Biochemist: The target is FlgN protein from Negativicutes: MKAPKELWQDYYFLTQEMSKFLIRNDIDLFFELMNQREKIQAELDNCEDAYKRTAEGRSLLESIRLTNQGISHRLQFLLNTAKQQETVSNAYDGYGERPVGNRLDQKS

The starting antibody Fv, with each chain numbered sequentially, is: VH: QITLKESGPTLVKPTQTLTLTCTVSGFSLTSSRVNWIRQPPGKALEWLGVIKPKGNKSYNAAFMSRLTITKDNSKNQVVLTMNNMDPVDTATYYCARTLQFWLHYPFDYWGQGTLVTVSS VL: DIQMTQSPSSLSASVGDRVTITCKASQDILDYLAWYQQKPGKAPKLLIYDATYRYTGVPDRFSGSGYGTDFTFTISSLQPEDIATYFCQQSFLTPYTFGQGTKLEIK

A model of the two together, with the target as the first chain:
């Protein structure tokens, strides 16, 4: 089991990679990276809050937040293309402009 | 649809143990976190603790010594047990589901709550 | 523990008024803030999450803003059905903590 700091660092890395490949319109790799990040998020769900209390942790979480906002914005933009709408909608359900921005209950 | 409902005694004597049951419907306890929160009359809500999909728990340190949260996934029930009740523990007790995205998401569905009065 | 301080504690306004409620965290919580509506005898209802996003089905007259320690909740045009107590909540660090609430009445 990885330490909380290591898990948040992995989450951050995956978030940056997701943004990078989404900008390049590599949608298949974007969703693969998102699946990997979801596994890390499941482990973080059971972690204590110790890392978040540190200055390093707060800075990392802020970087993740800003990158996620960019990802959300880009995905919302892509949703107006019919070719990609079903794939993006299935993976992004619950995290659009105003939607809950979470996965369905049975996946969590 | 998605519902949570608290049940249990409404009157408890000081020093007794409180047991409340939260019965859920419309979602699975194997995929969702369920929290217990209470509200003393005229006061702010207080978070008591959470039970997570795989059965791990986190408790508010202020209550940790006398608080236990358990669940039975097949019965759709989450159980709060709180020992050594005192009149200051008089409150409405709620169970609530965590909105599942990132660990910091709030509580999107709440039970109606049950008032528990602690008096002799 | 992170203290959440709300103001005002109560507020009286007319239908159509712009209503503003503030919430201050005792330490930086980034955008890990939610707003709830609670009507008498009822459970809280989630309105705003992550400081600024409306939860599904929430009317667009409800909005939130802020980052760090200072947060604002706004009702742009008060409606009769908005009579309630409103709470903020931080979810940055456990124990999760709530403001004491603002009781909103129609005059």
């Amino acid at each position: 089991m990885k330490a909380p700091k290591e898990l948040w660092q992995d989450y951050y890395f995956l978030t940056q990679e997701m943004s990078k490949f989404l900008i390049r319109n590599d949608i298949d790799l974007f969703f693969e990276l998102m699946n990997q990040r979801e596994k890390i998020q499941a482990e973080l769900d059971n972690c204590e809050d110790a890392y978040k209390r540190t200055a390093e942790g707060r800075s990392l979480l802020e970087s993740i937040r800003l990158t996620n906002q960019g990802i959300s914005h880009r995905l919302q933009f892509l949703l107006n293309t019919a070719k990609q709408q079903e794939t993006v909608s299935n993976a992004y359900d619950g995290y659009g402009e105003r939607p809950v921005g979470n996965r369905l209950d049975q996946k969590s | 649809q998605i519902t949570l409902k608290e049940s249990g005694p409404t009157l408890v004597k000081p020093t007794q143990t409180l047991t409340l049951t939260c019965t859920v419907s419309g979602f699975s306890l194997t995929s969702s976190r369920v929290n217990w929160i209470r509200q003393p009359p005229g006061k702010a809500l207080e978070w008591l603790g959470v039970i997570k999909p795989k059965g791990n728990k986190s408790y508010n340190a202020a209550f940790m010594s006398r608080l236990t949260i358990t669940k039975d996934n097949s019965k759709n029930q989450v159980v709060l047990t709180m020992n050594n009740m005192d009149p200051v523990d008089t409150a409405t007790y709620y169970c609530a589901r965590t909105l599942q995205f990132w660990l910091h998401y709030p509580f999107d569905y709440w039970g109606q709550g049950t008032l528990v009065t602690v008096s002799s | 523990d992170i203290q959440m301080t709300q103001s005002p504690s109560s507020l009286s306004a007319s239908v159509g008024d712009r209503v503003t409620i503030t919430c201050k965290a005792s330490q930086d919580i980034l955008d890990y803030l939610a707003w709830y509506q609670q009507k008498p005898g009822k459970a809280p209802k989630l309105l705003i999450y992550d400081a600024t996003y409306r939860y599904t089905g929430v009317p667009d007259r409800f909005s939130g803003s802020g980052y760090g320690t200072d947060f604002t909740f706004t009702i742009s045009s008060l409606q009769p059905e908005d009579i309630a107590t409103y709470f903020c909540q931080q979810s940055f660090l456990t124990p999760y903590t709530f403001g004491q609430g603002t009781k909103l009445e129609i005059k």

Structural biologist: All structures and binding outcomes here are computational estimates, and none has been measured.

Biochemist: The first step changes VH leucine 103 to proline and VL phenylalanine 92 to arginine. The original residues rest against target Trp8 and Lys52, respectively. Could this cost the binder some grip?

Structural biologist: Yes, the predicted grip loosens, and no reliable pose emerges. Proline may distort CDR-H3, or arginine may repel target Lys52.

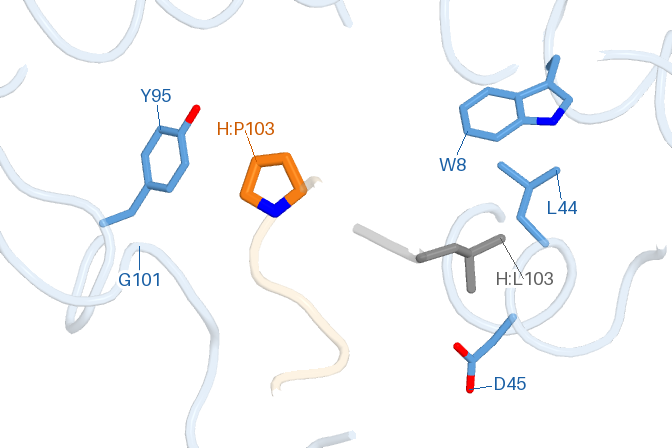
VH leucine 103 to proline overlaid near target Trp8, Leu44 and Asp45, with the old side chain gray, the new orange and target residues blue. In every panel, a dashed line is a polar contact in that particular model; the text goes by what most predictions agree on, which may be fewer bonds.

Biochemist: VH Lys54, in CDR-H2, has no stable contact. Does mutating lysine 54 to asparagine sacrifice binding strength?

Structural biologist: No, predicted strength improves, making this the current lead. The binder shifts, and VH Asn54 meets target Asn46 through packing and a backbone hydrogen bond, although salt bridges to target Asp45 and Arg65 disappear. A shorter, neutral side chain may help the loop settle.

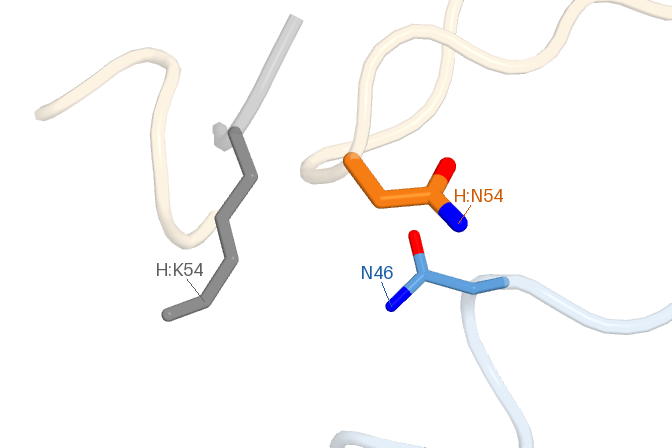
VH lysine 54 to asparagine beside target Asn46.

Biochemist: Next come VH serine 58 to methionine and VL threonine 56 to glutamate. The serine grazes target Glu48, the threonine target Asn102 and Gln106. Do these strengthen the hold?

Structural biologist: No, computed binding gets weaker. With the pose uncertain, contacts cannot explain why.

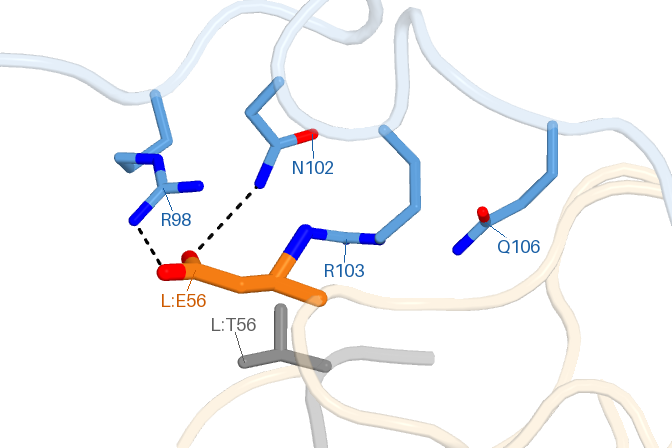
VL threonine 56 to glutamate near target Asn102 and Gln106.

Biochemist: VH serine 28 to tyrosine and serine 31 to phenylalanine replace CDR-H1 residues without lasting contacts. Do they leave binding intact?

Structural biologist: No, they impair predicted binding and leave no dependable pose. The bulky rings might disturb the loop.

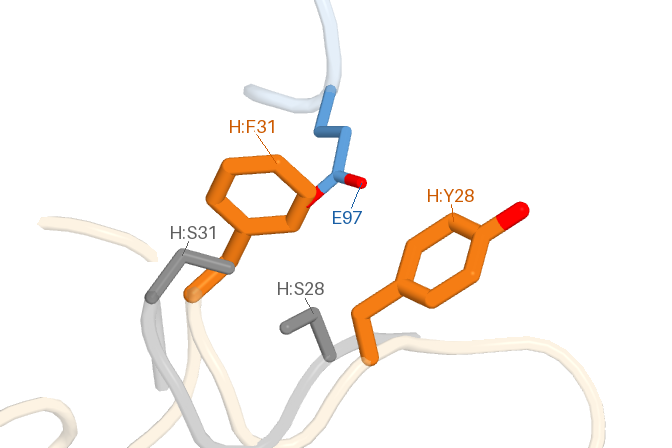
VH serine 28 to tyrosine and serine 31 to phenylalanine, overlaid near target Glu97.

Biochemist: VH His104 hydrogen-bonds to target Arg103, and VL Ser91 brushes target Lys52. What is your best estimate for histidine 104 to aspartate with serine 91 to glutamate?

Structural biologist: Binding weakens, by this estimate, and the pose is unresolved. Despite the basic residues nearby, partly burying new charges may be costly.

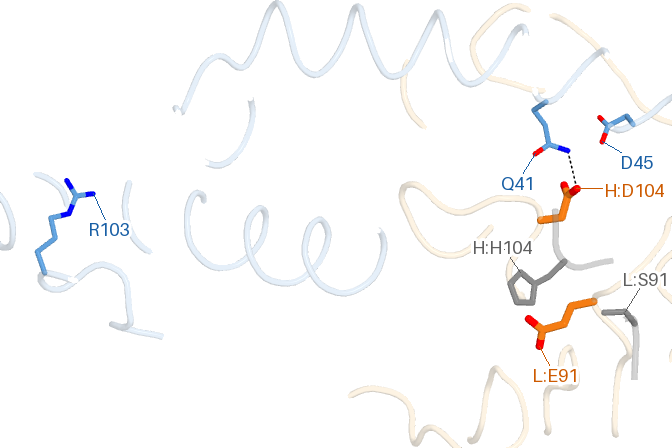
VH histidine 104 to aspartate and VL serine 91 to glutamate, with target Gln41, Asp45 and Arg103.

Biochemist: In CDR-L1, VL Leu30 leans on target Leu61. Could leucine 30 to isoleucine cost some grip?

Structural biologist: No, the modelled grip stays about the same. Isoleucine keeps that contact, probably because it is similarly sized and hydrophobic. The current lead stands.

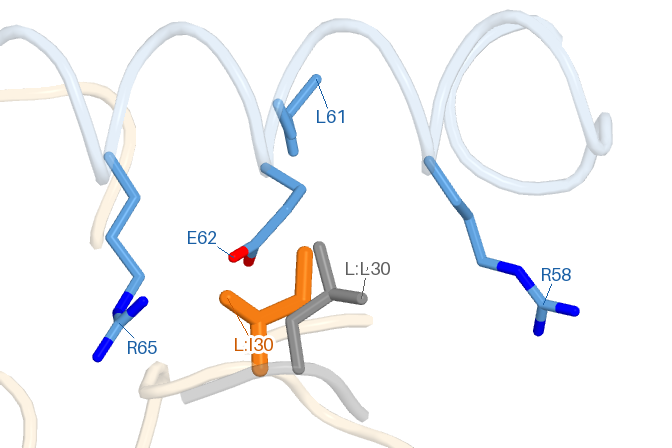
VL leucine 30 to isoleucine beside target Arg58, Leu61 and Glu62.

Biochemist: VL Tyr53 and Tyr55 skim target Gln69 and Gln106, respectively. Does tyrosine 53 to serine with tyrosine 55 to phenylalanine sacrifice strength?

Structural biologist: No, predicted strength is preserved, though the pose moves. Neither replacement makes a stable contact, suggesting those light touches matter little. Neither is kept.

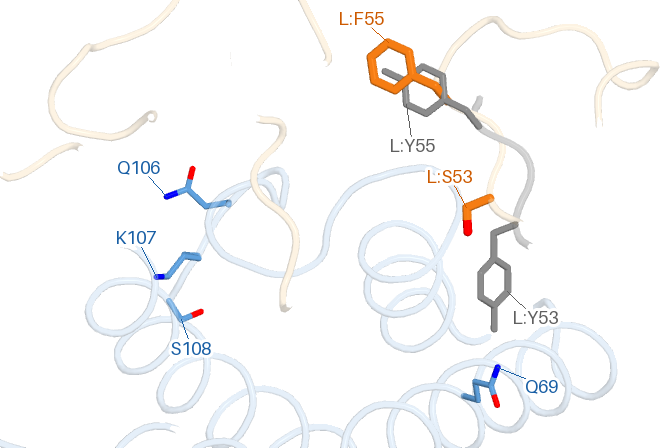
VL tyrosine 53 to serine and tyrosine 55 to phenylalanine, near target Gln69 and Gln106.

Biochemist: VL Leu30 contacts target Leu61, while VL Leu93 lies against target Asp49, Lys52 and Arg53. Does leucine 30 to histidine with leucine 93 to phenylalanine strengthen the hold?

Structural biologist: No, computed binding gets much weaker, with no trustworthy pose. Rings may fit poorly where aliphatic side chains sit, though either mutation could be responsible.

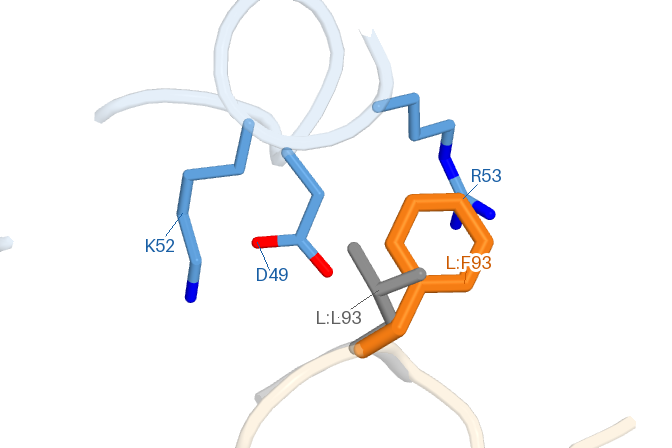
VL leucine 93 to phenylalanine, overlaid near target Asp49, Lys52 and Arg53.

Biochemist: VH Trp102 presses against target Asn68 and Arg103. Does tryptophan 102 to tyrosine, with VL leucine 30 to arginine beside target Leu61, leave binding intact?

Structural biologist: No, predicted binding is badly impaired, and the placement is uncertain. A smaller ring may lose packing, or a charge may suit the leucine contact poorly.

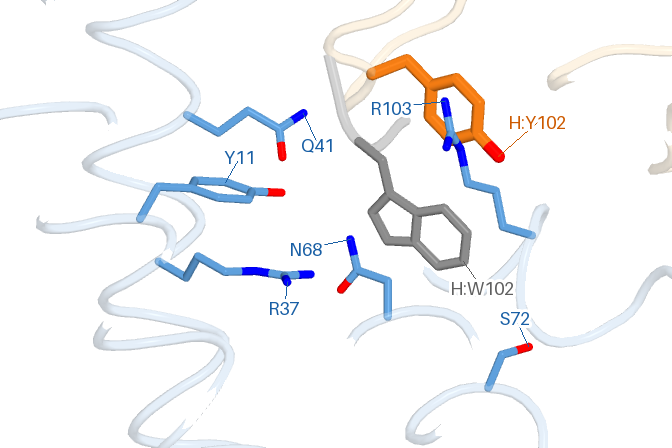
VH tryptophan 102 to tyrosine, overlaid near target Tyr11, Asn68 and Arg103.

Biochemist: VH Leu103 contacts target Trp8, Tyr11, Gln41 and Leu44; VL Leu93 contacts target Asp49, Lys52 and Arg53. Would leucine 103 to glycine with leucine 93 to valine strengthen, weaken or preserve binding?

Structural biologist: Strengthen it, by this estimate, and both enter the current lead. Glycine only grazes the target, while valine still meets target Asp49 and Arg53. VL Phe92 gains packing against target Leu61, and VL Tyr96 replaces VL Thr94 in hydrogen-bonding to target Asp49. Less bulk may let neighboring residues fit better.

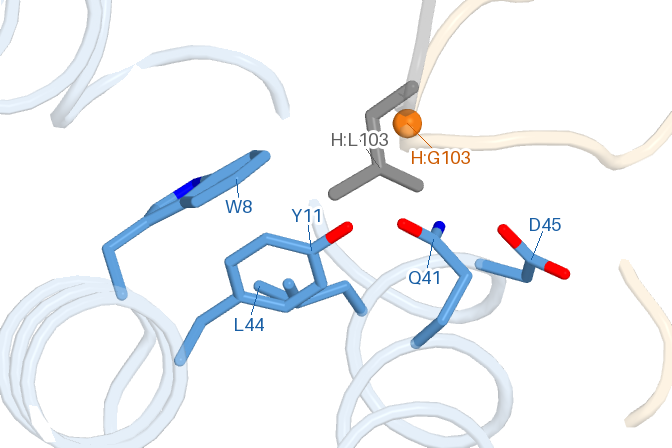
VH leucine 103 to glycine near target Trp8, Tyr11, Gln41 and Leu44.

Biochemist: VL Leu30 rests on target Leu61, and VL Tyr32 brushes target Lys52 and Leu61. Could leucine 30 to isoleucine with tyrosine 32 to leucine cost some grip?

Structural biologist: Yes, the predicted grip loosens sharply. No reliable pose is available to explain it.

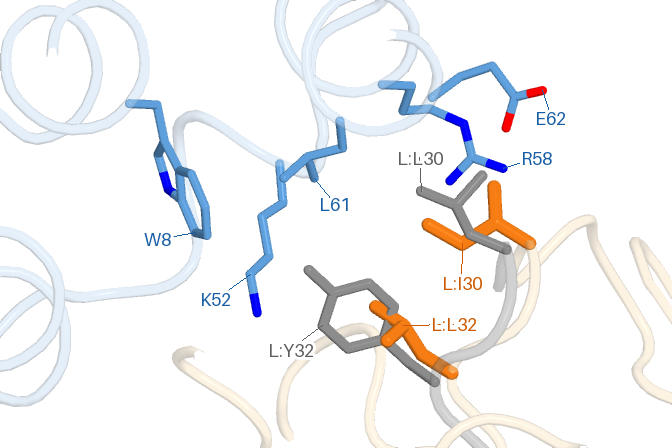
VL leucine 30 to isoleucine and tyrosine 32 to leucine, overlaid near target Lys52 and Leu61.

Biochemist: VH Arg33 hydrogen-bonds to the backbone of target Asp45 and Cys47, and VL Tyr53 now contacts target Arg103. Does arginine 33 to asparagine with tyrosine 53 to alanine sacrifice strength?

Structural biologist: Yes, a great deal of predicted strength. Neither replacement holds a contact, the binder shifts, and VH Lys52 loses target Asn46, Cys47 and Glu48. Asparagine may be too short to reach the backbone, though the missing tyrosine could also matter.

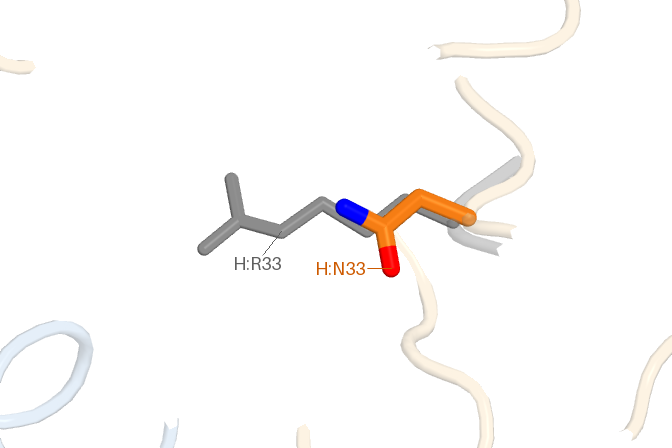
VH arginine 33 to asparagine, with the earlier binder overlaid on the new pose.

Biochemist: VH Lys57 skims target Glu48, and VL Val93 sits against target Asp49 and Arg53. Does lysine 57 to histidine with valine 93 to lysine leave binding intact?

Structural biologist: No, modelled binding suffers greatly, with no convincing pose. Repulsion between the new lysine and target Lys52 or Arg53 is one possibility.

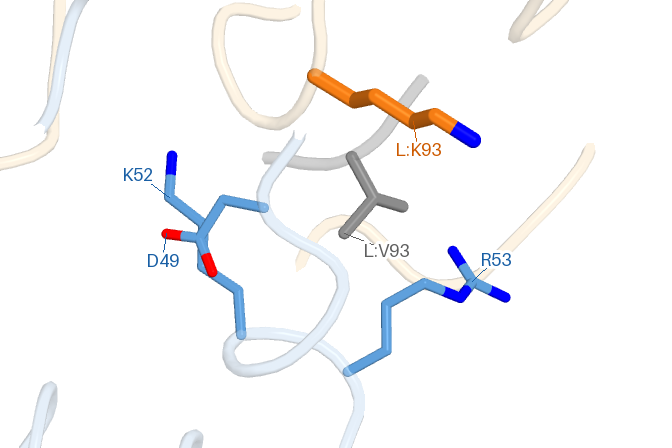
VL valine 93 to lysine near target Asp49, Lys52 and Arg53.

Biochemist: VH Lys52 touches target Asn46, hydrogen-bonds to the target's Cys47 backbone and forms a salt bridge with its Glu48. VL Tyr32 grazes target Lys52 and Leu61. What is your estimate for VH lysine 52 to arginine with VL tyrosine 32 to leucine?

Structural biologist: Predicted binding strengthens, and both join the current lead. Arginine lacks the salt bridge but keeps the backbone bond and lies along target Asn46, Cys47 and Glu48. VH Asn56 gains a hydrogen bond to the target's Asn46 backbone, while leucine makes no lasting contact. Arginine's broad, flat tip may help, but this step cannot separate the mutations.

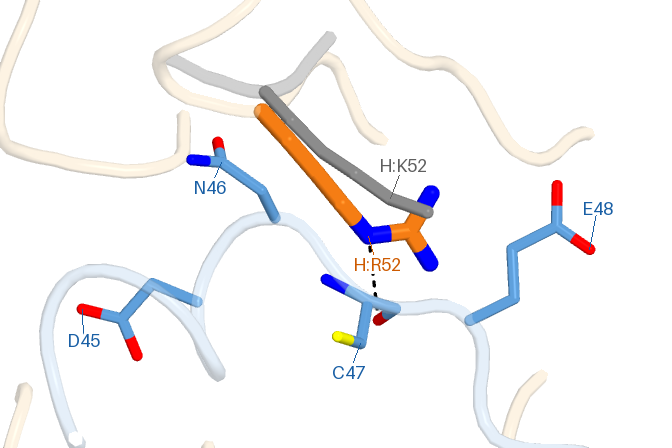
VH lysine 52 to arginine beside target Asn46, Cys47 and Glu48.

Biochemist: VL Leu30 now contacts target Arg58, Leu61 and Glu62, while VL Ser91 has no regular partner. Would leucine 30 to isoleucine with serine 91 to asparagine strengthen, weaken or preserve binding?

Structural biologist: Preserve it, by this estimate, so the current lead stays. Isoleucine keeps those contacts and asparagine adds none. VL Ile30 and Leu32 are tolerated together here, so their earlier penalty apparently depends on context.

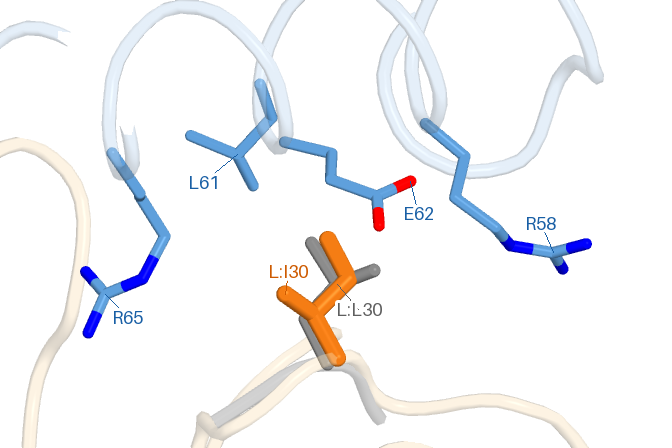
VL leucine 30 to isoleucine with target Arg58, Leu61 and Glu62.

Biochemist: VH Arg52 and Asn56 bond to the target backbone at Cys47 and Asn46. Could arginine 52 to asparagine with asparagine 56 to lysine cost some grip?

Structural biologist: Yes, the computed grip loosens greatly, leaving the pose uncertain. The altered side-chain lengths may break those hydrogen bonds.

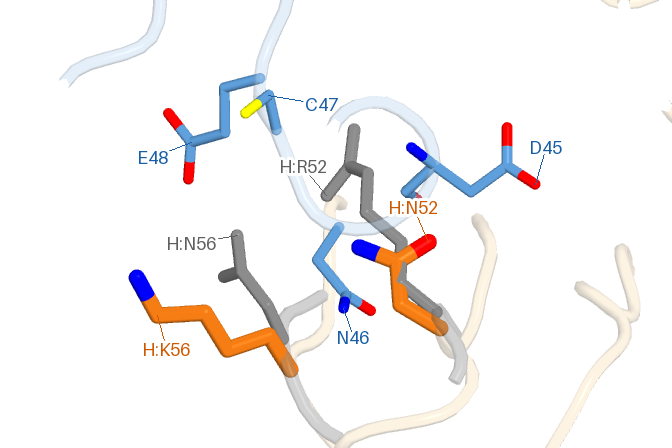
VH arginine 52 to asparagine and asparagine 56 to lysine, overlaid near target Asn46 and Cys47.

Biochemist: VH Asn54 holds target Asn46, and VH Gly103 brushes target Trp8, Gln41 and Lys52. Does reverting asparagine 54 to lysine and glycine 103 to leucine sacrifice strength?

Structural biologist: Yes, predicted strength falls. Lysine retains the backbone bond and packing with target Asn46, and leucine meets target Trp8, so contacts do not explain the loss.

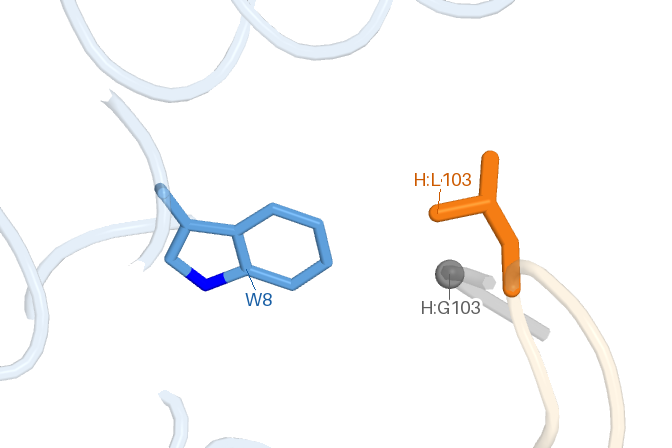
VH glycine 103 to leucine beside target Trp8.

Biochemist: VH Arg52 spans target Asn46 to Glu48, and VL Val93 contacts target Asp49, Lys52 and Arg53. Does arginine 52 to lysine with valine 93 to leucine strengthen the hold?

Structural biologist: No, predicted binding gets much weaker. Both replacements make only glancing contact, and VH Asn56 and VL Phe92 lose their hydrogen bonds to the target. Even conservative swaps seem able to unsettle their neighbors.

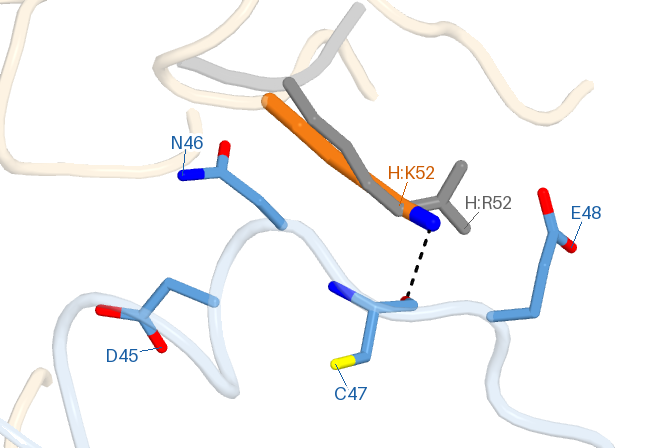
VH arginine 52 to lysine near target Asp45 through Glu48.

Biochemist: Which design comes out best overall?

Structural biologist: The one carrying VH lysine 52 to arginine, lysine 54 to asparagine and leucine 103 to glycine, plus VL tyrosine 32 to leucine and leucine 93 to valine. It is predicted to bind far better than the start, with moderate confidence in its interface.

Its sequence is: VH: QITLKESGPTLVKPTQTLTLTCTVSGFSLTSSRVNWIRQPPGKALEWLGVIRPNGNKSYNAAFMSRLTITKDNSKNQVVLTMNNMDPVDTATYYCARTLQFWGHYPFDYWGQGTLVTVSS VL: DIQMTQSPSSLSASVGDRVTITCKASQDILDLLAWYQQKPGKAPKLLIYDATYRYTGVPDRFSGSGYGTDFTFTISSLQPEDIATYFCQQSFVTPYTFGQGTKLEIK

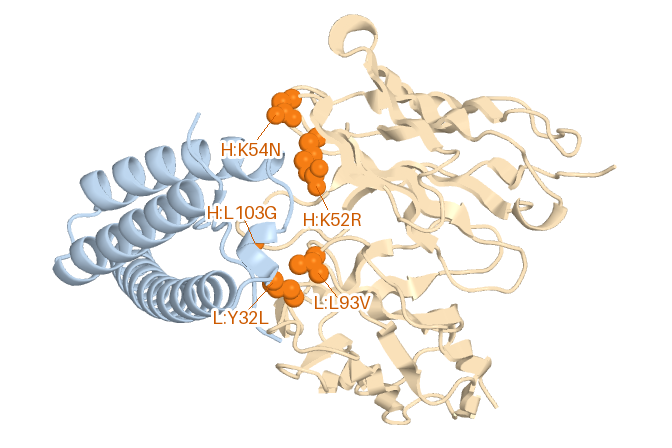
The final complex, with the target pale blue, the binder pale orange and mutated side chains as orange spheres.

Biochemist: What does this target want from a binder?

Structural biologist: The predictions favor long hydrogen-bond donors, VH Arg33 and Arg52, reaching the target backbone at Asp45 and Cys47, with small, polar VH Asn54 and Asn56 at target Asn46. Hydrophobic side chains supply packing: VH Trp102 against target Tyr11, Ile64 and Arg65, leucine or isoleucine at VL 30 against target Leu61, and VL Phe92 and Val93 around target Lys52. Acidic VL Asp28 and Asp31 pair with target Arg58 and Arg65, and CDR-L2 follows the target's tail, though no step probes those salt bridges.

The predictions also lean toward glycine at VH 103, and away from asparagine at VH 33 or 52 and rings or positive charges at VL 30 or 93. Those preferences come from paired mutations, so each remains tentative.